# Designing a minibinder against a bacterial terminase

The target is a terminase from bacteria, and the sequence used may be just one domain of it.

Target sequence: MKRLTKQQKIFVSEYIKTLDGERSAKCAGYKSKNLTTTATELLSDETIIREIKTQLKQQISSLRVNKGYVIQKLLQIAEFSLEEEDILDKEGDYTGKKKLRDTSAGLKALENLCKYLGFNSKQEDEEYKQAKIITISNLDDKKI

The site combines a largely hydrophobic helical surface with an extended strand near the target's C-terminus. The 73-residue minibinder starts with two helices against the site and its first strand paired with the target's.

Starting binder: GTITIREDENGRVTLTLDGVPSGPLTPAESRILSLFIRLGEAAERDPDAPYAPAIMRFVARNALRLYRRNRRQ

Computed backbone of the complex, before any changes:
Amino acid sequence: MKRLTKQQKIFVSEYIKTLDGERSAKCAGYKSKNLTTTATELLSDETIIREIKTQLKQQISSLRVNKGYVIQKLLQIAEFSLEEEDILDKEGDYTGKKKLRDTSAGLKALENLCKYLGFNSKQEDEEYKQAKIITISNLDDKKI
Amino acid sequence: GTITIREDENGRVTLTLDGVPSGPLTPAESRILSLFIRLGEAAERDPDAPYAPAIMRFVARNALRLYRRNRRQ
Repeated sequence: MKRLTKQQKIFVSEYIKTLDGERSAKCAGYKSKNLTTTATELLSDETIIREIKTQLKQQISSLRVNKGYVIQKLLQIAEFSLEEEDILDKEGDYTGKKKLRDTSAGLKALENLCKYLGFNSKQEDEEYKQAKIITISNLDDKKI
Repeated sequence: GTITIREDENGRVTLTLDGVPSGPLTPAESRILSLFIRLGEAAERDPDAPYAPAIMRFVARNALRLYRRNRRQ
């Protein structure tokens, strides 16, 4: 397996930040007569492309892991709040009726999830006028 | 089974399982289901996100729970 030089690694790191091949080649220390040509040759190298994809995947994965943690916690709050509780009479006996544990907390958690997932208020005008449908199939699947 | 949450243009929410309606929804239940729609849309918009399957499982589980609760009433 061909290993990248330190210079090539610097080129990749700068290119991901700037998307500017000539600048990235200069920053990485390439001393050619034409840095644009140097950058073009680097970006045509399969090993360089592979490293670019690897570093981008790592950056995206890191962002999604952190976002995933917040989402998981909000889902936990919502799940707990939406559990059913038995309604008891004054004598402590079951009435046969149930309520949600904490509807207000559940709604707040769900609203925060929606906001965190990127709903902008300016986009709501178009969505407000359309019917919205979510369909979930295979509810009897063992993984539900 | 197939569960469907639908919100029309006036904000009215319906919940069906295999085409069979749950029955009347309380205002709080309707708001919860409306938010489930938004969660599902977000997960579908970014299906490669690690959290998207967890969101869809949450929506499915709790929509079914609400369906069963309302069918008992």

All structures and binding changes here are computed predictions, not measurements. Every substitution is in the binder, and each variant is compared with the reference, the best design so far.

## Arg31 to Trp, Phe58 to Tyr

If the starting design acquires Arg31 to Trp and Phe58 to Tyr, which way does binding move?

Result: Sharply downward, by prediction. Arg31 formed a salt bridge with target Glu111, and Phe58 lay against target Leu75, Ala78, Glu79 and Leu110. The variant cannot be placed reliably, so losing the charge and burying a hydroxyl are only possible explanations.

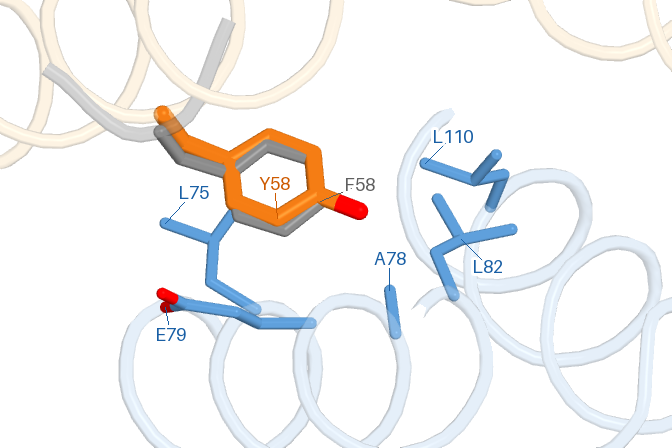
Phe58 to Tyr near target Leu75, Ala78 and Leu110, with the old side chain gray, the new orange and target residues blue. These views use one predicted model apiece and draw its polar contacts as dashes; the text counts only contacts that most of the models share.

## Gly1 to Thr, Arg72 to Gln

Are Gly1 to Thr and Arg72 to Gln worth making?

Result: Probably not; binding is predicted to fall. Gly1 made backbone hydrogen bonds with target Asn138 and Leu139, whereas Thr1 pairs with target Lys132 in a shifted pose. Gln72 gives up the salt bridge to target Glu84. Either disturbance could matter.

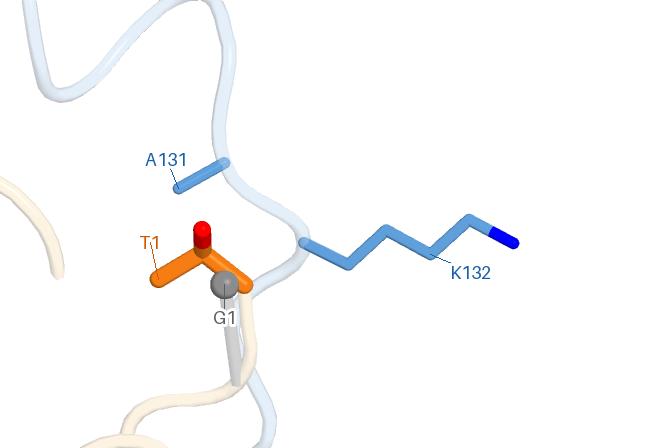
Gly1 to Thr near target Ala131 and Lys132, with the old binder laid onto the new pose.

## Leu17 to Val, Met56 to Trp, Phe58 to Tyr

Is combining Leu17 to Val, Met56 to Trp and Phe58 to Tyr an upgrade?

Result: No, a large downgrade is predicted. Leu17 only grazed target Leu139, while Met56 rested on target Ile136. Again no trustworthy pose emerges. Tyr58 features in both collapses, which makes it a suspect, although bulky Trp56 could also crowd the interface.

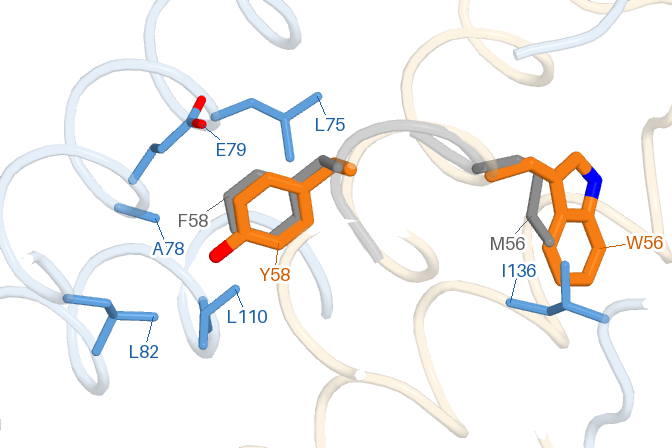
Phe58 to Tyr and Met56 to Trp near target Leu75, Leu110 and Ile136.

## Thr26 to Ser, Ala49 to Ser, Tyr51 to Asp

Suppose the reference takes Thr26 to Ser, Ala49 to Ser and Tyr51 to Asp. Where does binding go?

Result: Downward, the prediction says. The two loop positions had little or no target contact, but Tyr51, on the second helix, covered target Lys67, Gly68, Ile71 and Leu117. Asp51 holds none of these, and the pose changes. A small, charged side chain probably suits this greasy patch poorly.

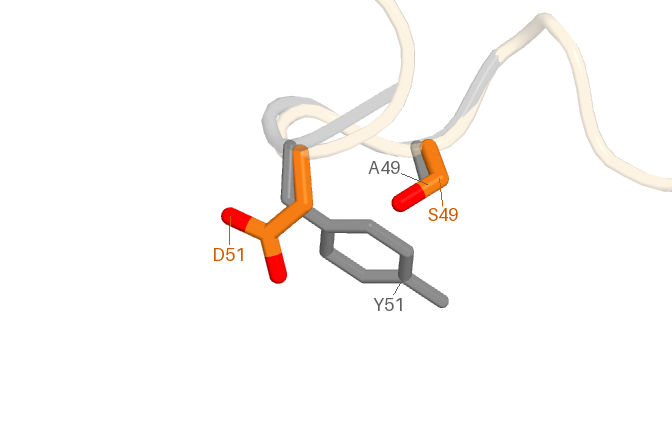
Tyr51 to Asp and Ala49 to Ser, with the old binder laid onto the new pose and no target residue close enough to draw.

## Glu44 to Arg, Phe58 to Leu

Would Glu44 to Arg with Phe58 to Leu be worthwhile?

Result: Probably, yes. A gain in binding is predicted, and this variant becomes the reference. Glu44, on the first helix, hardly reached target Ile134; the longer arginine lies against it and hydrogen-bonds to the backbone of target Thr135. Leu58 keeps target Ala78 and Glu79 but covers less than phenylalanine did. Their contributions cannot be separated.

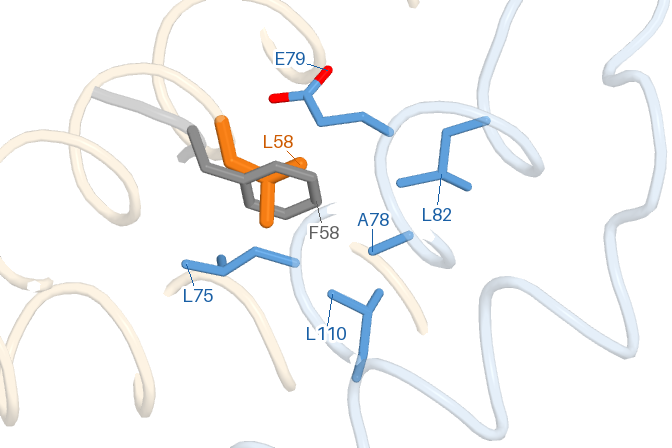
Phe58 to Leu near target Leu75, Ala78, Glu79 and Leu110.

## Glu41 to Met, Arg68 to Leu

Do Glu41 to Met and Arg68 to Leu improve on the reference?

Result: Yes, they are a predicted upgrade, and both carry forward. Glu41 merely skimmed the target strand, whereas Met41 meets target Tyr128. A flexible, uncharged side chain may fit better beside the target's nearby acidic residues. Arg68 brushed target Asp141, and Leu68 has no consistent partner.

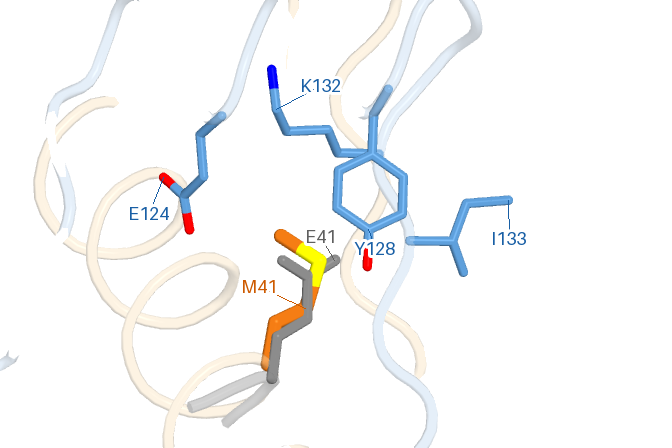
Glu41 to Met near target Glu124, Tyr128 and Lys132.

## Ile5 to Tyr, Arg38 to Tyr

How would binding respond to Ile5 to Tyr plus Arg38 to Tyr?

Result: A steep drop is predicted. Position 5 pairs with target Lys132 instead of Ile134, so the strand slips by two residues. Tyr38 trades a salt bridge with target Glu124 for contact with target Phe119 and Tyr128. Both binder helices lose hydrophobic contacts, suggesting that the added bulk unsettles the whole fit.

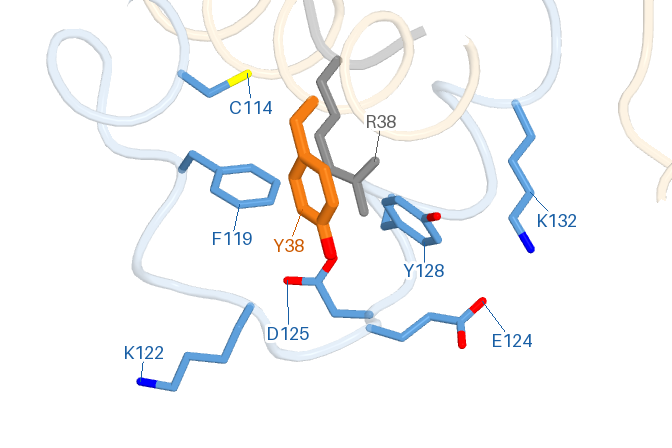
Arg38 to Tyr near target Phe119, Glu124 and Tyr128.

## Tyr51 to Phe, Arg61 to His

Is there anything to gain from Tyr51 to Phe and Arg61 to His?

Result: Not for binding; little change is expected, and the reference stays. Phe51 retains target Ile71 and Leu117, so the hydroxyl seems dispensable. Position 61 exchanges a salt bridge with target Glu83 for contact with target Ile144.

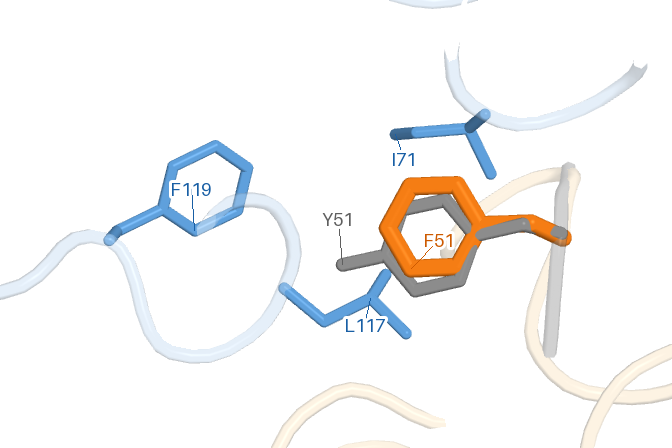
Tyr51 to Phe near target Ile71, Leu117 and Phe119.

## Arg38 to His, Ala60 to Ile

Is Arg38 to His with Ala60 to Ile an upgrade?

Result: No, it is a predicted sideways move and is not kept. His38 leaves target Cys114 and Glu124 for Phe119 and Lys132. Ile60 keeps target Ile136 and adds Leu139. Extra packing may offset the lost salt bridge, or neither may matter much.

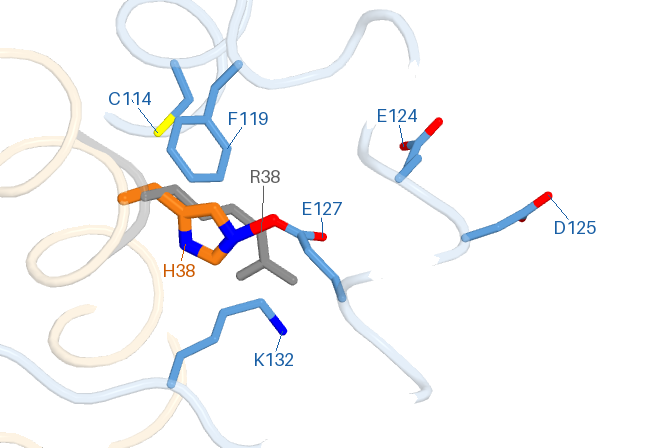
Arg38 to His near target Phe119, Glu124 and Lys132.

## Val59 to Asp, Arg65 to Lys, Arg69 to Lys

If the reference acquires Val59 to Asp, Arg65 to Lys and Arg69 to Lys, which way does binding move?

Result: Far downward, by prediction. Val59 sat against target Ile136, which Asp59 scarcely reaches; a carboxylate is probably a poor neighbor for it. Lys65 preserves the salt bridge to target Glu83, but Lys69 loses the one to target Glu84, so the blame may be shared.

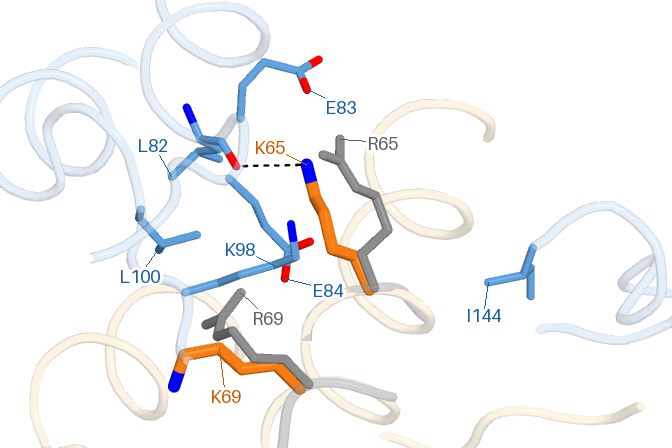
Arg65 to Lys and Arg69 to Lys near target Glu83, Glu84 and Lys98.

## Asp8 to Lys, Ile32 to Thr

Are Asp8 to Lys and Ile32 to Thr worth making?

Result: Probably not; weaker binding is predicted. Position 8 has no lasting target contact with either charge. Ile32, on the first helix, nestled against target Leu107 and Leu110, and the smaller, more polar threonine only grazes them. That lost packing is the likelier cause.

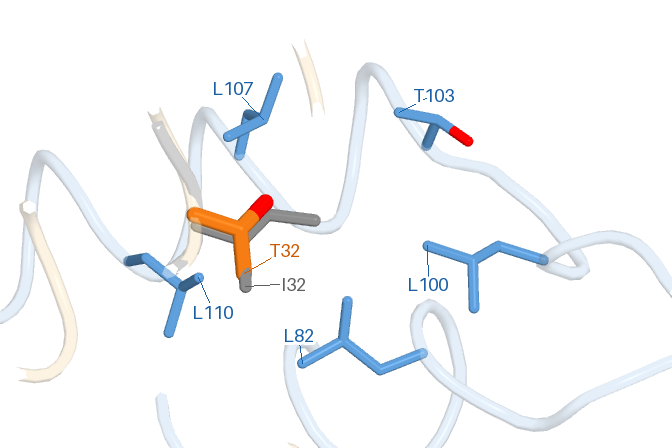
Ile32 to Thr near target Leu107 and Leu110.

## Leu35 to Val, Val59 to Arg

Does Leu35 to Val with Val59 to Arg improve the design?

Result: No, it is a large predicted downgrade. The shorter Val35 keeps target Leu110 but loses Glu111. Arg59 lies on target Ile134 instead of Ile136, and binder Ile32 loses both its leucine partners. Either charge at position 59 has now accompanied a large loss, suggesting a hydrophobic preference, though neither was tested alone.

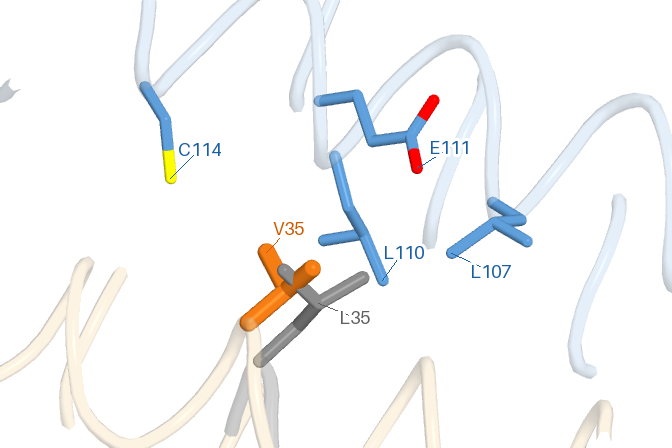
Leu35 to Val near target Leu110, Glu111 and Cys114.

## Thr2 to Leu, Arg44 to Thr

Where would Thr2 to Leu and Arg44 to Thr take binding?

Result: Probably nowhere; the prediction is flat, and the reference stays. Leu2 keeps target Ser137 and adds Thr135. Thr44 drops arginine's contacts with the target strand, which are therefore either dispensable or compensated here.

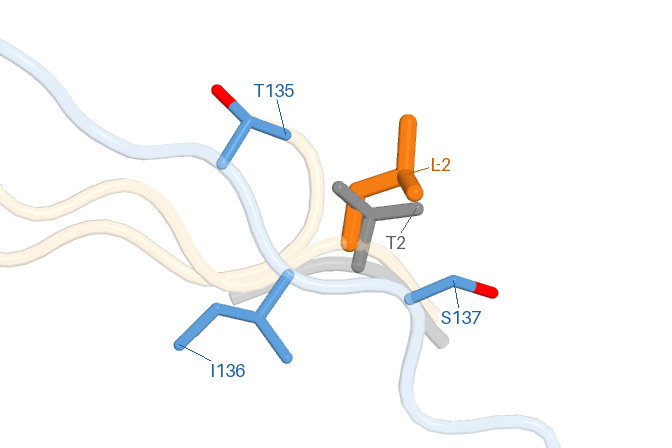
Thr2 to Leu near target Thr135 and Ser137.

## Glu7 to Ala, Leu39 to His, Met41 to His

Would Glu7 to Ala, Leu39 to His and Met41 to His be worthwhile?

Result: Probably not; binding is predicted to fall sharply. Ala7 preserves backbone pairing with target Lys132. His41 leaves target Tyr128 for the backbone of Ile133. His39 keeps leucine's partners, target Leu113 and Cys114, and adds Phe119 and a backbone hydrogen bond to Leu110. Burying a polar ring there may cost more than the new contacts return.

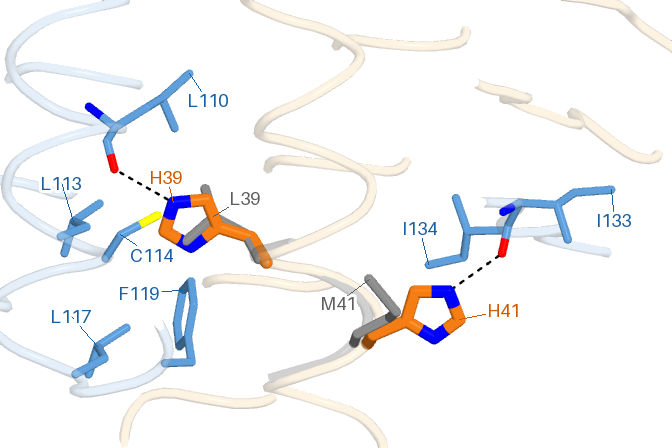
Leu39 to His and Met41 to His near target Leu110, Leu113, Cys114 and Ile133.

## Leu58 to Phe, Leu68 to Arg

Is reverting with Leu58 to Phe and Leu68 to Arg an upgrade?

Result: No, the predicted move is sideways, so both leucines stay. Phe58 regains target Leu110, and Arg68 hydrogen-bonds to the backbone of target Asp141, while nearby contacts are lost. Neither leucine appears essential to the earlier gains.

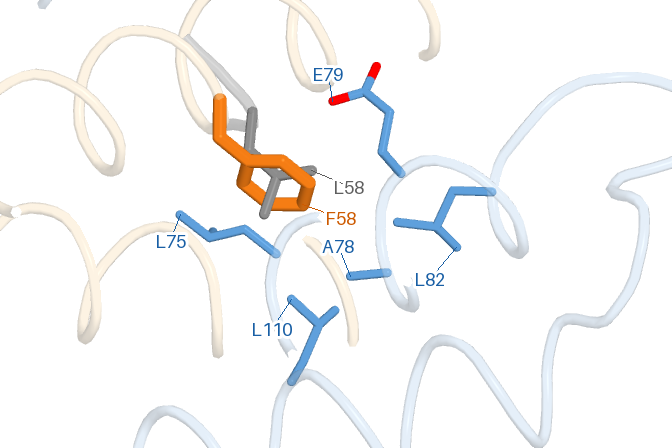
Leu58 to Phe near target Leu75, Ala78 and Leu110.

## Ile5 to Val, Arg44 to Asn, Arg45 to Phe

How would binding respond to Ile5 to Val, Arg44 to Asn and Arg45 to Phe?

Result: It is predicted to stay level, and the reference is unchanged. Val5, beta-branched like isoleucine, preserves pairing and packing with target Ile134. Asn44 loses the target strand and Phe45 loses a salt bridge to target Glu127, suggesting that neither arginine is essential.

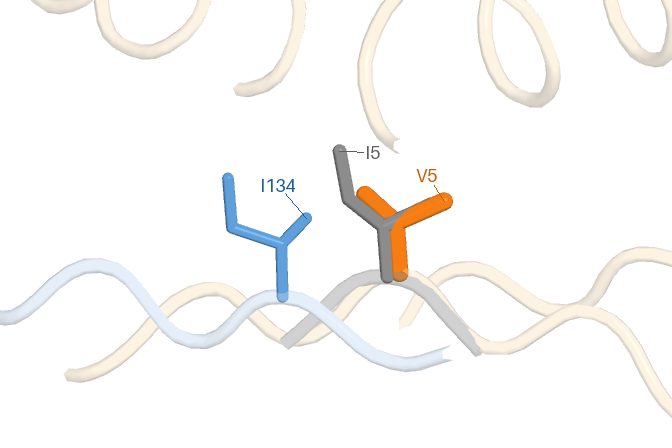
Ile5 to Val beside target Ile134.

## Glu9 to Leu, Leu17 to Phe, Arg61 to His

Are Glu9 to Leu, Leu17 to Phe and Arg61 to His worth making?

Result: Probably, yes. Stronger binding is predicted, and all three are kept. Glu9 had no stable partner, whereas Leu9 reaches from its loop to target Lys129 and Gln130. Phe17 rests on target Asp141, which leucine only brushed. His61 again swaps target Glu83 for Ile144. Its earlier appearance was neutral, hinting that the added packing at positions 9 and 17 matters more.

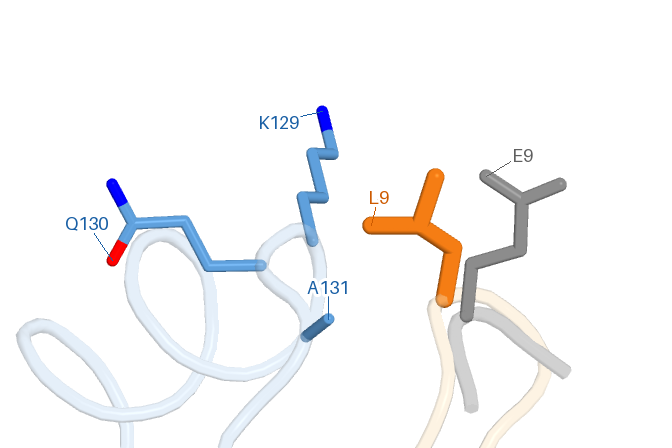
Glu9 to Leu near target Lys129, Gln130 and Ala131.

## What this target wants

That last variant is the best overall, with a confidently modelled interface and predicted binding far above the start. It carries Leu9, Phe17, Met41, Arg44, Leu58, His61 and Leu68.

Final binder: GTITIREDLNGRVTLTFDGVPSGPLTPAESRILSLFIRLGMAARRDPDAPYAPAIMRLVAHNALRLYLRNRRQ

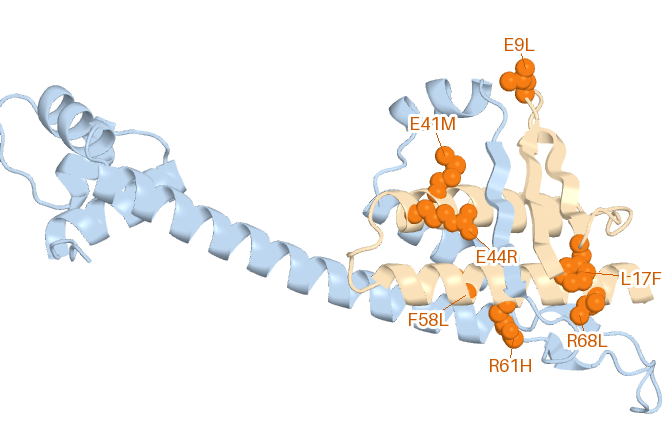
The final complex, with the target pale blue, the binder pale orange and side chains that differ from the start as orange spheres.

The predictions favor a binder strand paired in register along target Lys132 to Leu139, with isoleucine or valine at binder position 5. They also favor hydrophobic helix faces: binder Ile32, Leu35 and Leu39 against target Leu107 to Cys114, an aromatic ring at 51 against target Ile71 and Leu117, leucine or phenylalanine at 58, and Val59 against target Ile136.

Around this core, the best design keeps salt bridges from binder Arg31, Arg65 and Arg69 to target Glu111, Glu83 and Glu84, and adds nonpolar contacts at binder positions 9, 17 and 41.

Because substitutions always came in groups, individual preferences remain inferences. Even so, the predictions argue against charge at binder positions 51 and 59, polar side chains at 32 and 39, tyrosine at 58, and changes that shift the strand pairing.